# Variants of a nanobody against a DUF4892 domain-containing protein

The target was a DUF4892 domain-containing protein from Alphaproteobacteria.

Target sequence: MLLLVLFGAAQAMAASPPRLLSDLDIPLMPGFVEEGDSRVVFDTPQGRIIEVRAMGQQNRQKTLDYYRLLLPSLGWRRIADKSADCGAFCLMARREAEILKLTVTEIKQPRHKTLIYFSVNPE

Starting nanobody, numbered sequentially along the chain: QLQLVESGGGLVQAGGSLRLSCTASGSTTNMGWFRQGPGKEREFVASIEVSSGSTYYVDSVKGRFTISRDNAKNTLYLQMNSLKSEDTAVYYCAALWLLGGRLYFHWGKGTRVTVSS

Computed backbone of the complex, before any changes:
Amino acid sequence: MLLLVLFGAAQAMAASPPRLLSDLDIPLMPGFVEEGDSRVVFDTPQGRIIEVRAMGQQNRQKTLDYYRLLLPSLGWRRIADKSADCGAFCLMARREAEILKLTVTEIKQPRHKTLIYFSVNPE
Amino acid sequence: QLQLVESGGGLVQAGGSLRLSCTASGSTTNMGWFRQGPGKEREFVASIEVSSGSTYYVDSVKGRFTISRDNAKNTLYLQMNSLKSEDTAVYYCAALWLLGGRLYFHWGKGTRVTVSS
Repeated sequence: MLLLVLFGAAQAMAASPPRLLSDLDIPLMPGFVEEGDSRVVFDTPQGRIIEVRAMGQQNRQKTLDYYRLLLPSLGWRRIADKSADCGAFCLMARREAEILKLTVTEIKQPRHKTLIYFSVNPE
Repeated sequence: QLQLVESGGGLVQAGGSLRLSCTASGSTTNMGWFRQGPGKEREFVASIEVSSGSTYYVDSVKGRFTISRDNAKNTLYLQMNSLKSEDTAVYYCAALWLLGGRLYFHWGKGTRVTVSS
């Protein structure tokens, strides 16, 4: 199936495809802006390493639940690991040979912000 | 704005069954169920991708719960069998819907399920 599937037999699909994070095939939740200067991309013999940060004003728990609903449909299977490496506002998932770590952080001073850190590493 | 209306919750004995329903007022791309038990964080239960019909489950409910969707009625179901006291929670329908190139997230009001010993 090509990237052009949306124009073919499924042309009844009237909505634009969702915006994706740079270098990742993960949609960015509405209300967040990707921080271009924060992006790290490396290709290694073991796989790619990608780090992307986004900033917005959405509630931290709502942000986490958004990705809990979305990520399985993109092929990311949740890793049910409650180790200290992934705290209360963190989500880990596996897709093939890649591990995604998603962390949601709030900064309260000087102004309230919500930050999403996306980290993809080879397993 | 998308509306989600849940129904089907209630009191049931351990080992019993319930079927939850959630009707959406419009088109969705992803629908699912979350639950929040007494004193616990809200947790993912199951989801369905509307276009493909692909389903996903948390391990603790695999083999006992079945998520499905009636496309004609825009209605999501959760068939819950072999219920355990640990399944006691408020169950929330959730959905993603696409508007203007953005995926928006919406919760229902929830429906309470109580599993008695």

All structures and binding effects described here were predicted by computation, and none was measured.

Step 1. The first change was N30V, in the binder's CDR1, where the asparagine had hydrogen-bonded to S73 on a target helix. The variant ranked far higher and became the parent. V30 gave up that bond and lay against target L69, while binder R102 lost contact with target P30. Covering a leucine with a small nonpolar group was probably worth more than a hydrogen bond that water could also supply.

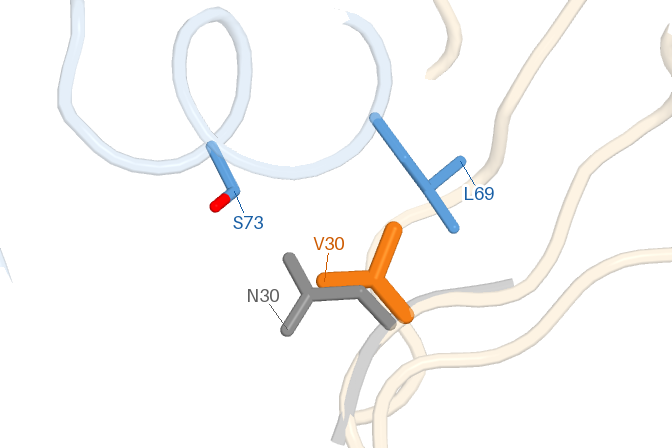
N30V beside target L69 and S73, with the old side chain in gray, the new one in orange and the target's residues in blue. The close-ups each come from a single predicted structure, whose polar contacts are dashed; only those that persist from model to model count as bonds in the text.

Step 2. V30R + Y56I + A95W replaced the new valine, a tyrosine that touched target P72 and S73 and bonded to the P72 backbone, and an alanine that grazed target L69. Predicted affinity was far lower. No reliable pose emerged, so contacts could not explain the loss, though two bulky residues near L69 may have been hard to accommodate.

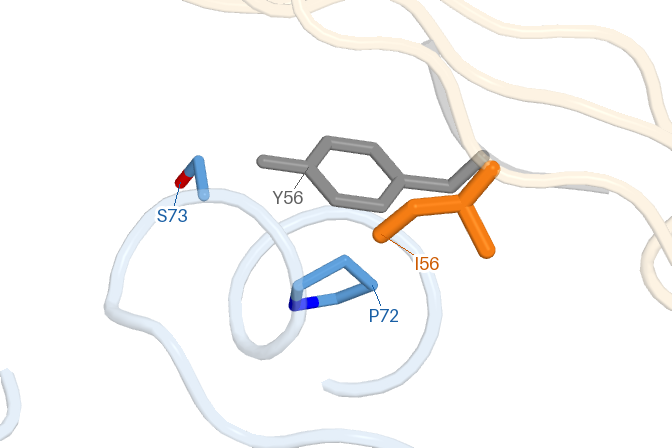
Y56I with target P72 and S73, the variant superimposed on the parent's pose.

Step 3. In T29Y + E49K, the threonine had no stable partner and the glutamate rested against target S73. This was a better predicted binder, and both changes were kept. Y29 reached target P18, K49 added a hydrogen bond to the S73 backbone, and binder R102 regained target P30. Aromatic rings sit well on prolines, and lysine can donate to a carbonyl where glutamate cannot, so either change could have helped.

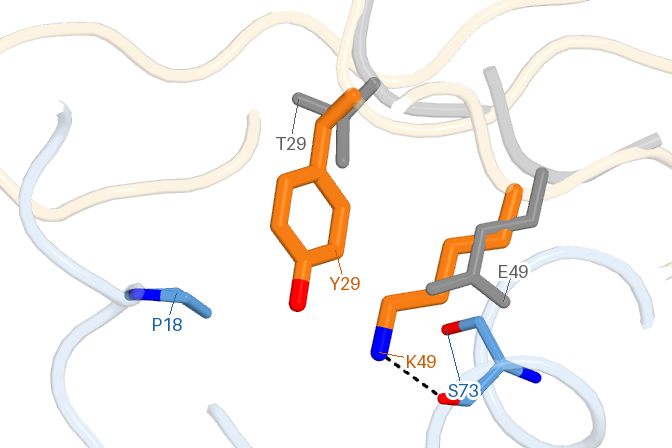
T29Y and E49K with target P18 and S73.

Step 4. M31Q altered a methionine that only brushed target L69. The ranking was essentially unchanged, and the parent stayed. Glutamine was equally marginal to the interface, which probably explained why its polarity mattered so little.

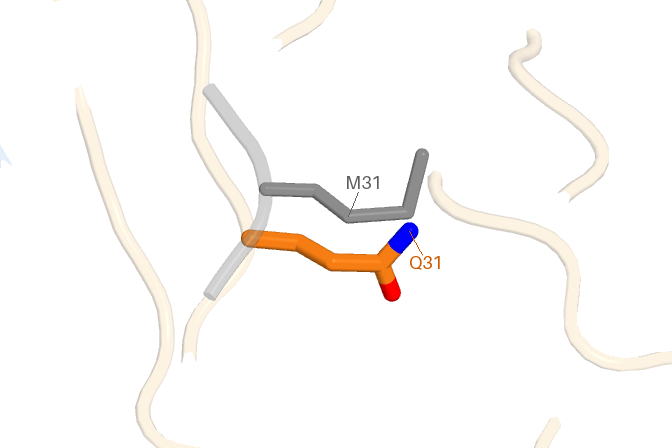
M31Q, with no target residue near enough to be drawn.

Step 5. K49E + F105Y removed the lysine bonded to target S73 and added a hydroxyl to the CDR3 ring that lay across target K62, D65, Y66 and L69. The pair ranked far lower. E49 still touched S73 without the bond, Y105 kept the same neighbours, and binder F44 lost target R68 and L69. The missing bond or a hydroxyl buried without a partner could have been responsible.

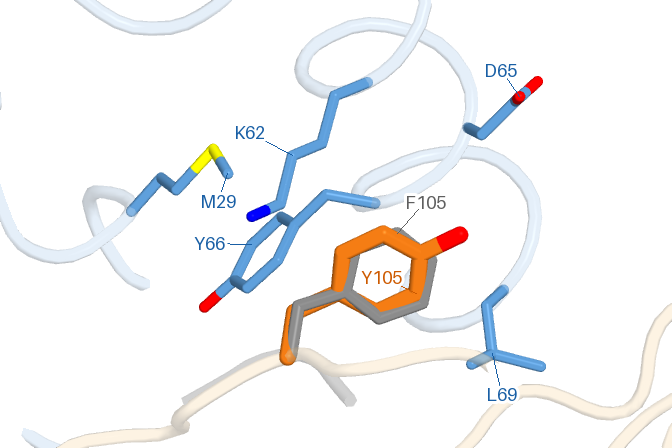
F105Y among target M29, K62, D65, Y66 and L69.

Step 6. Y104V + F105Y combined the same change on the target helix with replacement of a tyrosine that leaned on target P30. The result was a far poorer predicted binder. V104 made no lasting contact, Y105 again kept the phenylalanine's partners, and binder F44 lost target L69. Two large losses sharing F105Y cast suspicion on the hydroxyl, although it was never tested alone.

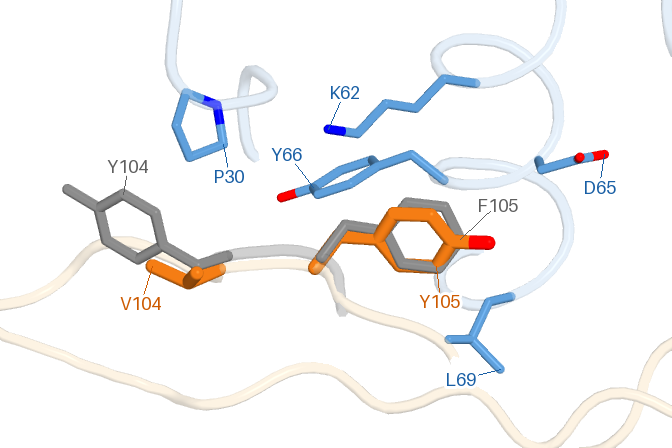
Y104V and F105Y with target P30, K62, D65, Y66 and L69.

Step 7. L96Y + L103I changed two CDR3 leucines. L96 had nestled against target Y66, L69 and L70, while L103 touched target P18, P27 and L70 and made a backbone hydrogen bond to Y66. Predicted affinity fell steeply. Y96 bonded to the backbone of L69 and L70 but left Y66 for S73, and I103 lost L70. The pose shifted, bringing binder F44 and S47 onto target S73 and costing binder V30 and F34 contacts on the helix. A larger, more polar residue at 96 may have displaced the nanobody.

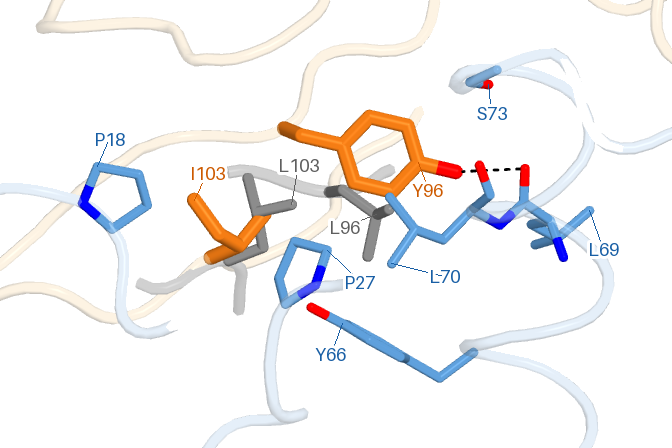
L96Y and L103I with target P18, P27, Y66, L69, L70 and S73.

Step 8. A95Y + L96V + L103Y changed the same two leucines around target Y66 and L70, along with the alanine at the edge of target L69. The variant ranked far below the parent and could not be placed on the target with confidence. Shortening one side chain while enlarging two others plausibly spoiled the fit, but no single change could be blamed.

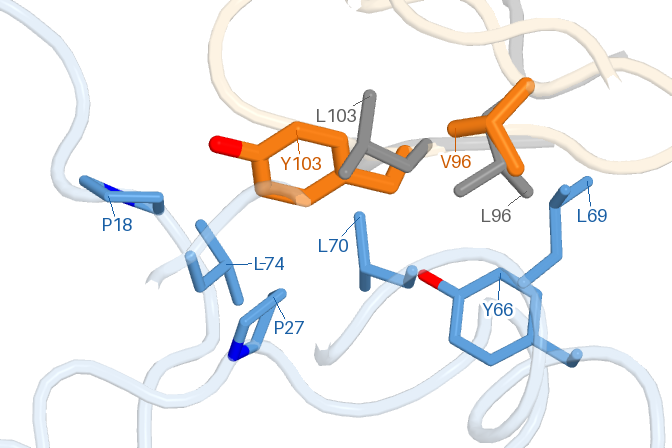
L96V and L103Y with target P18, P27, Y66, L69, L70 and L74.

Step 9. L96F came alone, at the leucine that contacted target Y66, L69 and L70. It gave a far poorer predicted binder. Phenylalanine touched those same residues, so the contacts offered no explanation. Since both side chains are hydrophobic, the site probably selected for shape, preferring branched leucine to a larger, flat ring.

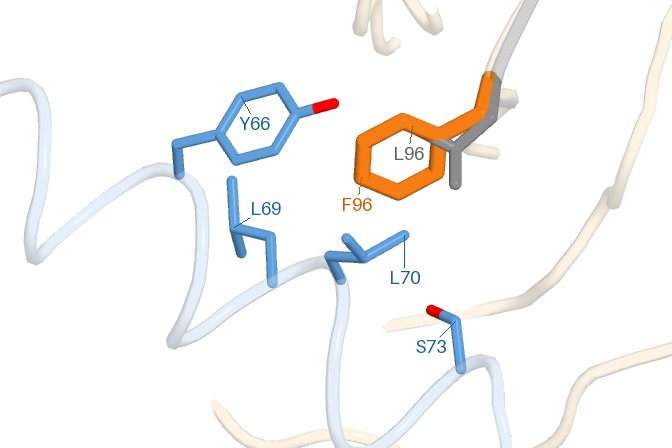
L96F with target Y66, L69, L70 and S73, the parent superimposed on the variant's pose.

Step 10. W97Q + R102Q + F105L again concerned CDR3. W97 had no consistent contact, R102 touched target P30 and the similarly charged R19, and F105 spanned target K62, D65, Y66 and L69. Predicted affinity was higher, and this became the parent. Q97 stayed clear of the target, Q102 kept only P30, and L105 only Y66. Binder Y56 left target S73 and moved its hydrogen bond from the backbone of P72 to that of R78, while the binder's own K62 came near target R77, another pairing of like charges. Less repulsion at R19 or an easier fit against the helix could have supplied the gain, but the changes were not separated.

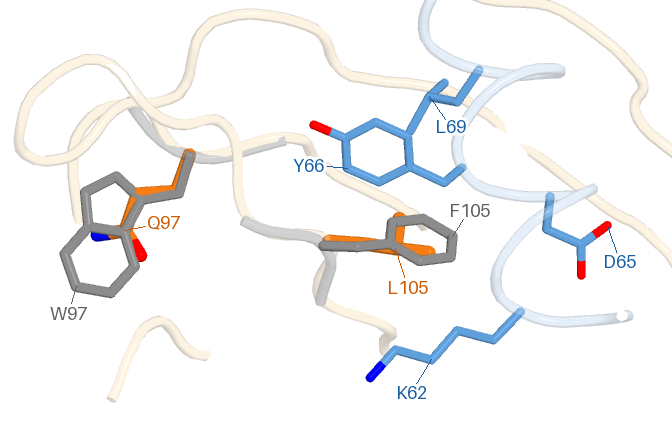
W97Q and F105L with target K62, D65, Y66 and L69.

Step 11. V30D + Y56K + L103I replaced the valine on target L69, the tyrosine along target P72, R77 and R78, and the leucine against target P18, P27 and Y66. It ranked far lower, with no dependable pose to inspect. On chemical grounds, a carboxylate beside leucine and a lysine beside arginines were both likely liabilities.

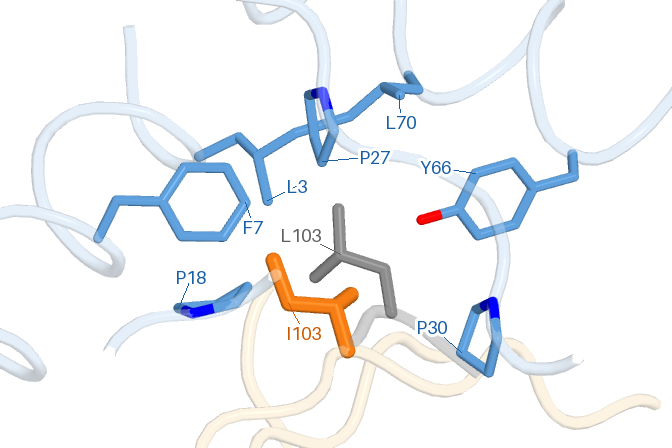
L103I with target L3, F7, P18, P27, P30, Y66 and L70.

Step 12. Y56E + L103Y revisited the tyrosine bonded to the target R78 backbone and the leucine lying on target P18, P27 and Y66. This was a poorer predicted binder. E56 formed a salt bridge with target R77 but lost R78, and Y103 exchanged P18 for target L70. Binder Y29 also left P18, and F44 left target L69. The charge pair apparently did not repay the lost packing.

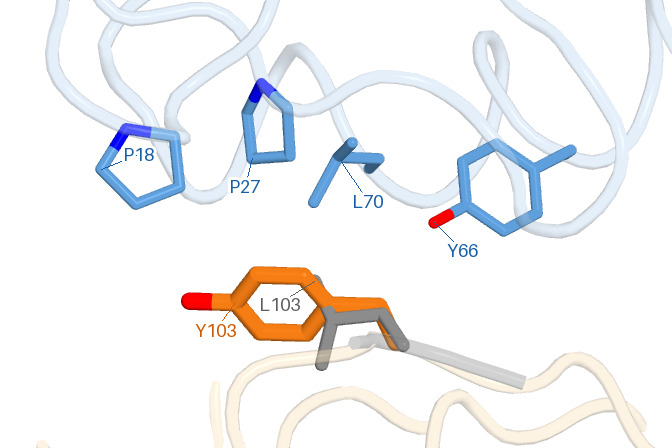
L103Y with target P18, P27, Y66 and L70.

Step 13. Y104W enlarged the ring resting on target P30. Predicted affinity was about the same, and the tyrosine was retained. Tryptophan covered the same proline and reached nothing new, suggesting that either aromatic face was sufficient.

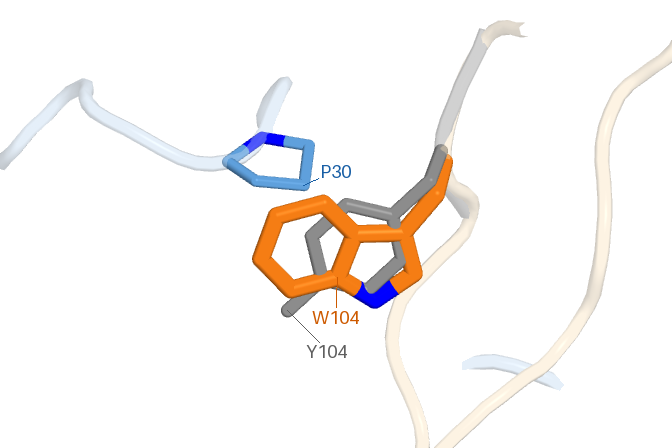
Y104W beside target P30.

Step 14. In Y29W + A94M + Q102W, the old residues had touched target P18, L69 (faintly) and P30, respectively. The combination ranked far lower. The nanobody adopted a different pose, with W29 on target P27 and L74, M94 just reaching target S73, and W102 on target M29, P30 and G31. The combined bulk may have been incompatible with the parent's orientation.

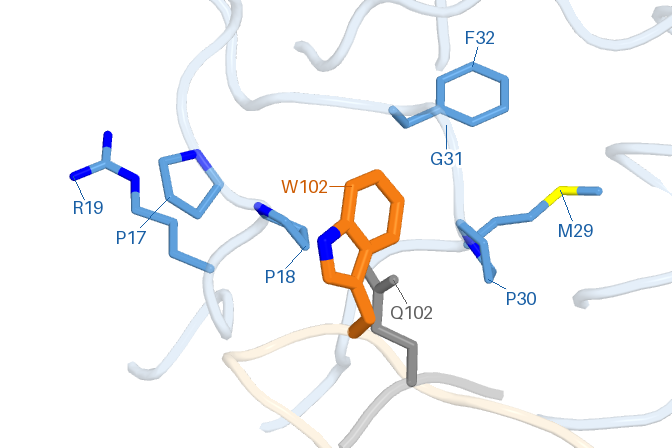
Q102W with target P17, P18, R19, M29, P30, G31 and F32.

Step 15. M31Y + Y56M + G101E changed the methionine skimming target L69, the tyrosine on target P72, R77 and R78, and a glycine bonded backbone to backbone with target R19. Predicted affinity was lower. Y31 remained peripheral, and E101 kept the backbone bond while adding packing and a salt bridge with R19. However, M56 lost R78, and binder F44 moved from L69 to P72. Losing the tyrosine's ring and hydrogen bond may have outweighed the new charge pair.

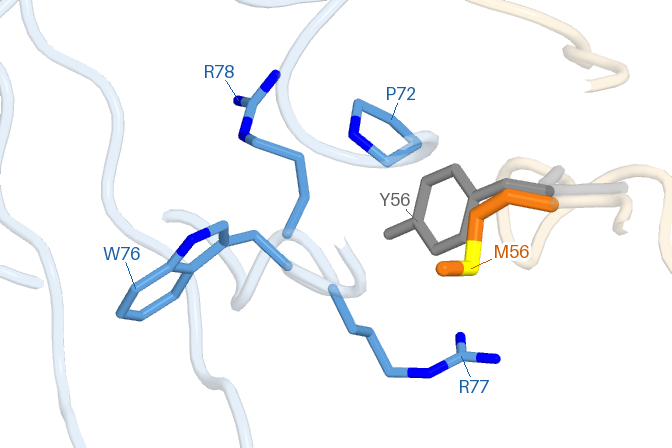
Y56M with target P72, W76, R77 and R78.

Step 16. K49E + L105M replaced the lysine bonded to the target S73 backbone and the leucine touching target Y66. The variant ranked about level with the parent and was not kept. E49 lost the bond, while M105 reached target D65 and L69 as well as Y66. Either both effects were small or they cancelled, which made K49E a less likely sole cause of the large loss in step 5.

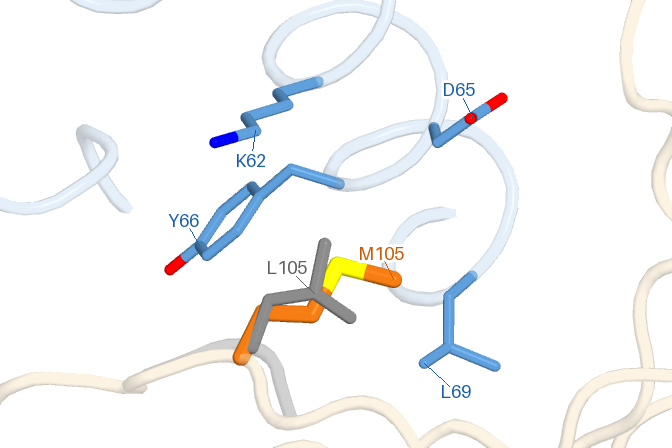
L105M with target K62, D65, Y66 and L69.

Step 17. M31Y + L98V altered the methionine at the fringe of target L69 and a leucine in contact with target P18. It ranked lower. Y31 still hardly met the target, and V98 no longer reached P18. Binder Y29 also moved off P18 onto target L70, so uncovering the proline was a plausible cost, though M31Y could have contributed.

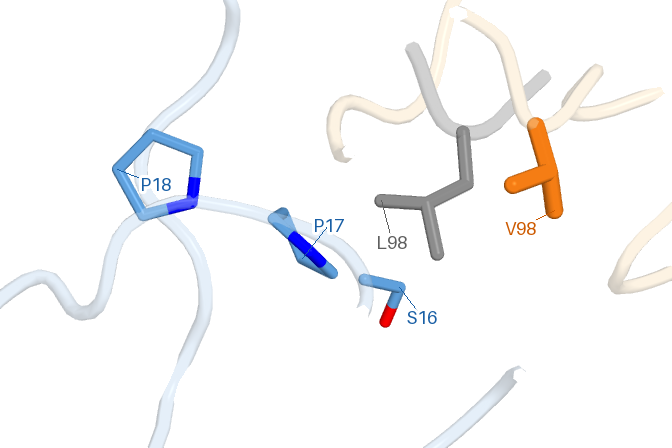
L98V with target S16, P17 and P18.

The best design overall was the parent from step 10, which carried T29Y + N30V + E49K + W97Q + R102Q + F105L. It ranked far higher than the starting nanobody, and its interface was predicted with confidence.

Final sequence: QLQLVESGGGLVQAGGSLRLSCTASGSTYVMGWFRQGPGKEREFVASIKVSSGSTYYVDSVKGRFTISRDNAKNTLYLQMNSLKSEDTAVYYCAALQLLGGQLYLHWGKGTRVTVSS

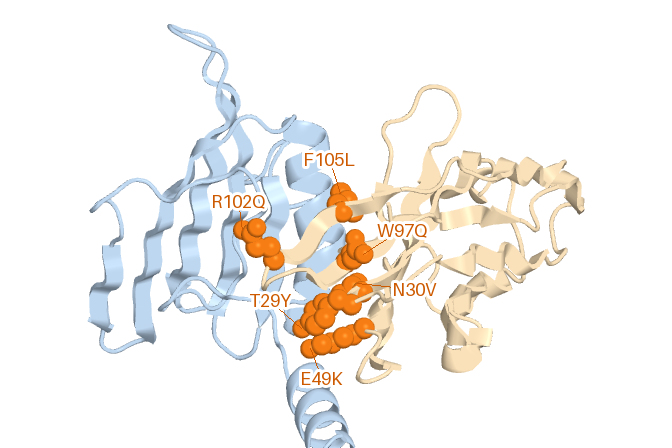
The final complex, with the target in pale blue, the binder in pale orange and the side chains that differ from the start as orange spheres.

The predictions favored closely fitted nonpolar side chains on the target's helical face at Y66, L69 and L70. The clearest evidence came from single changes: valine far outranked asparagine at binder position 30, and leucine far outranked phenylalanine at 96. Binder F34, F44 and W107, which were never varied, covered the adjoining surface at target D65, R68 and L69. Leucine or methionine was acceptable at binder position 105, whereas tyrosine appeared there only in much poorer predicted binders.

Around that face, the predictions favored covering the target's prolines. Binder Y29, L98 and L103 lay on P18, L103 also reached P27, an aromatic residue at 104 met P30, and Y56 lay on P72 while bonding to the target backbone. Lysine at binder position 49 and neutral glutamine at 102, near target R19, accompanied gains. These preferences were less certain because they came mostly from combined changes.

The predictions disfavored rings at binder position 96, along with combinations that put charge at 30, added bulk at 94 or 95, or replaced Y56 or L103. New salt bridges to target R19 or R77 did not rescue variants that had given up packing elsewhere.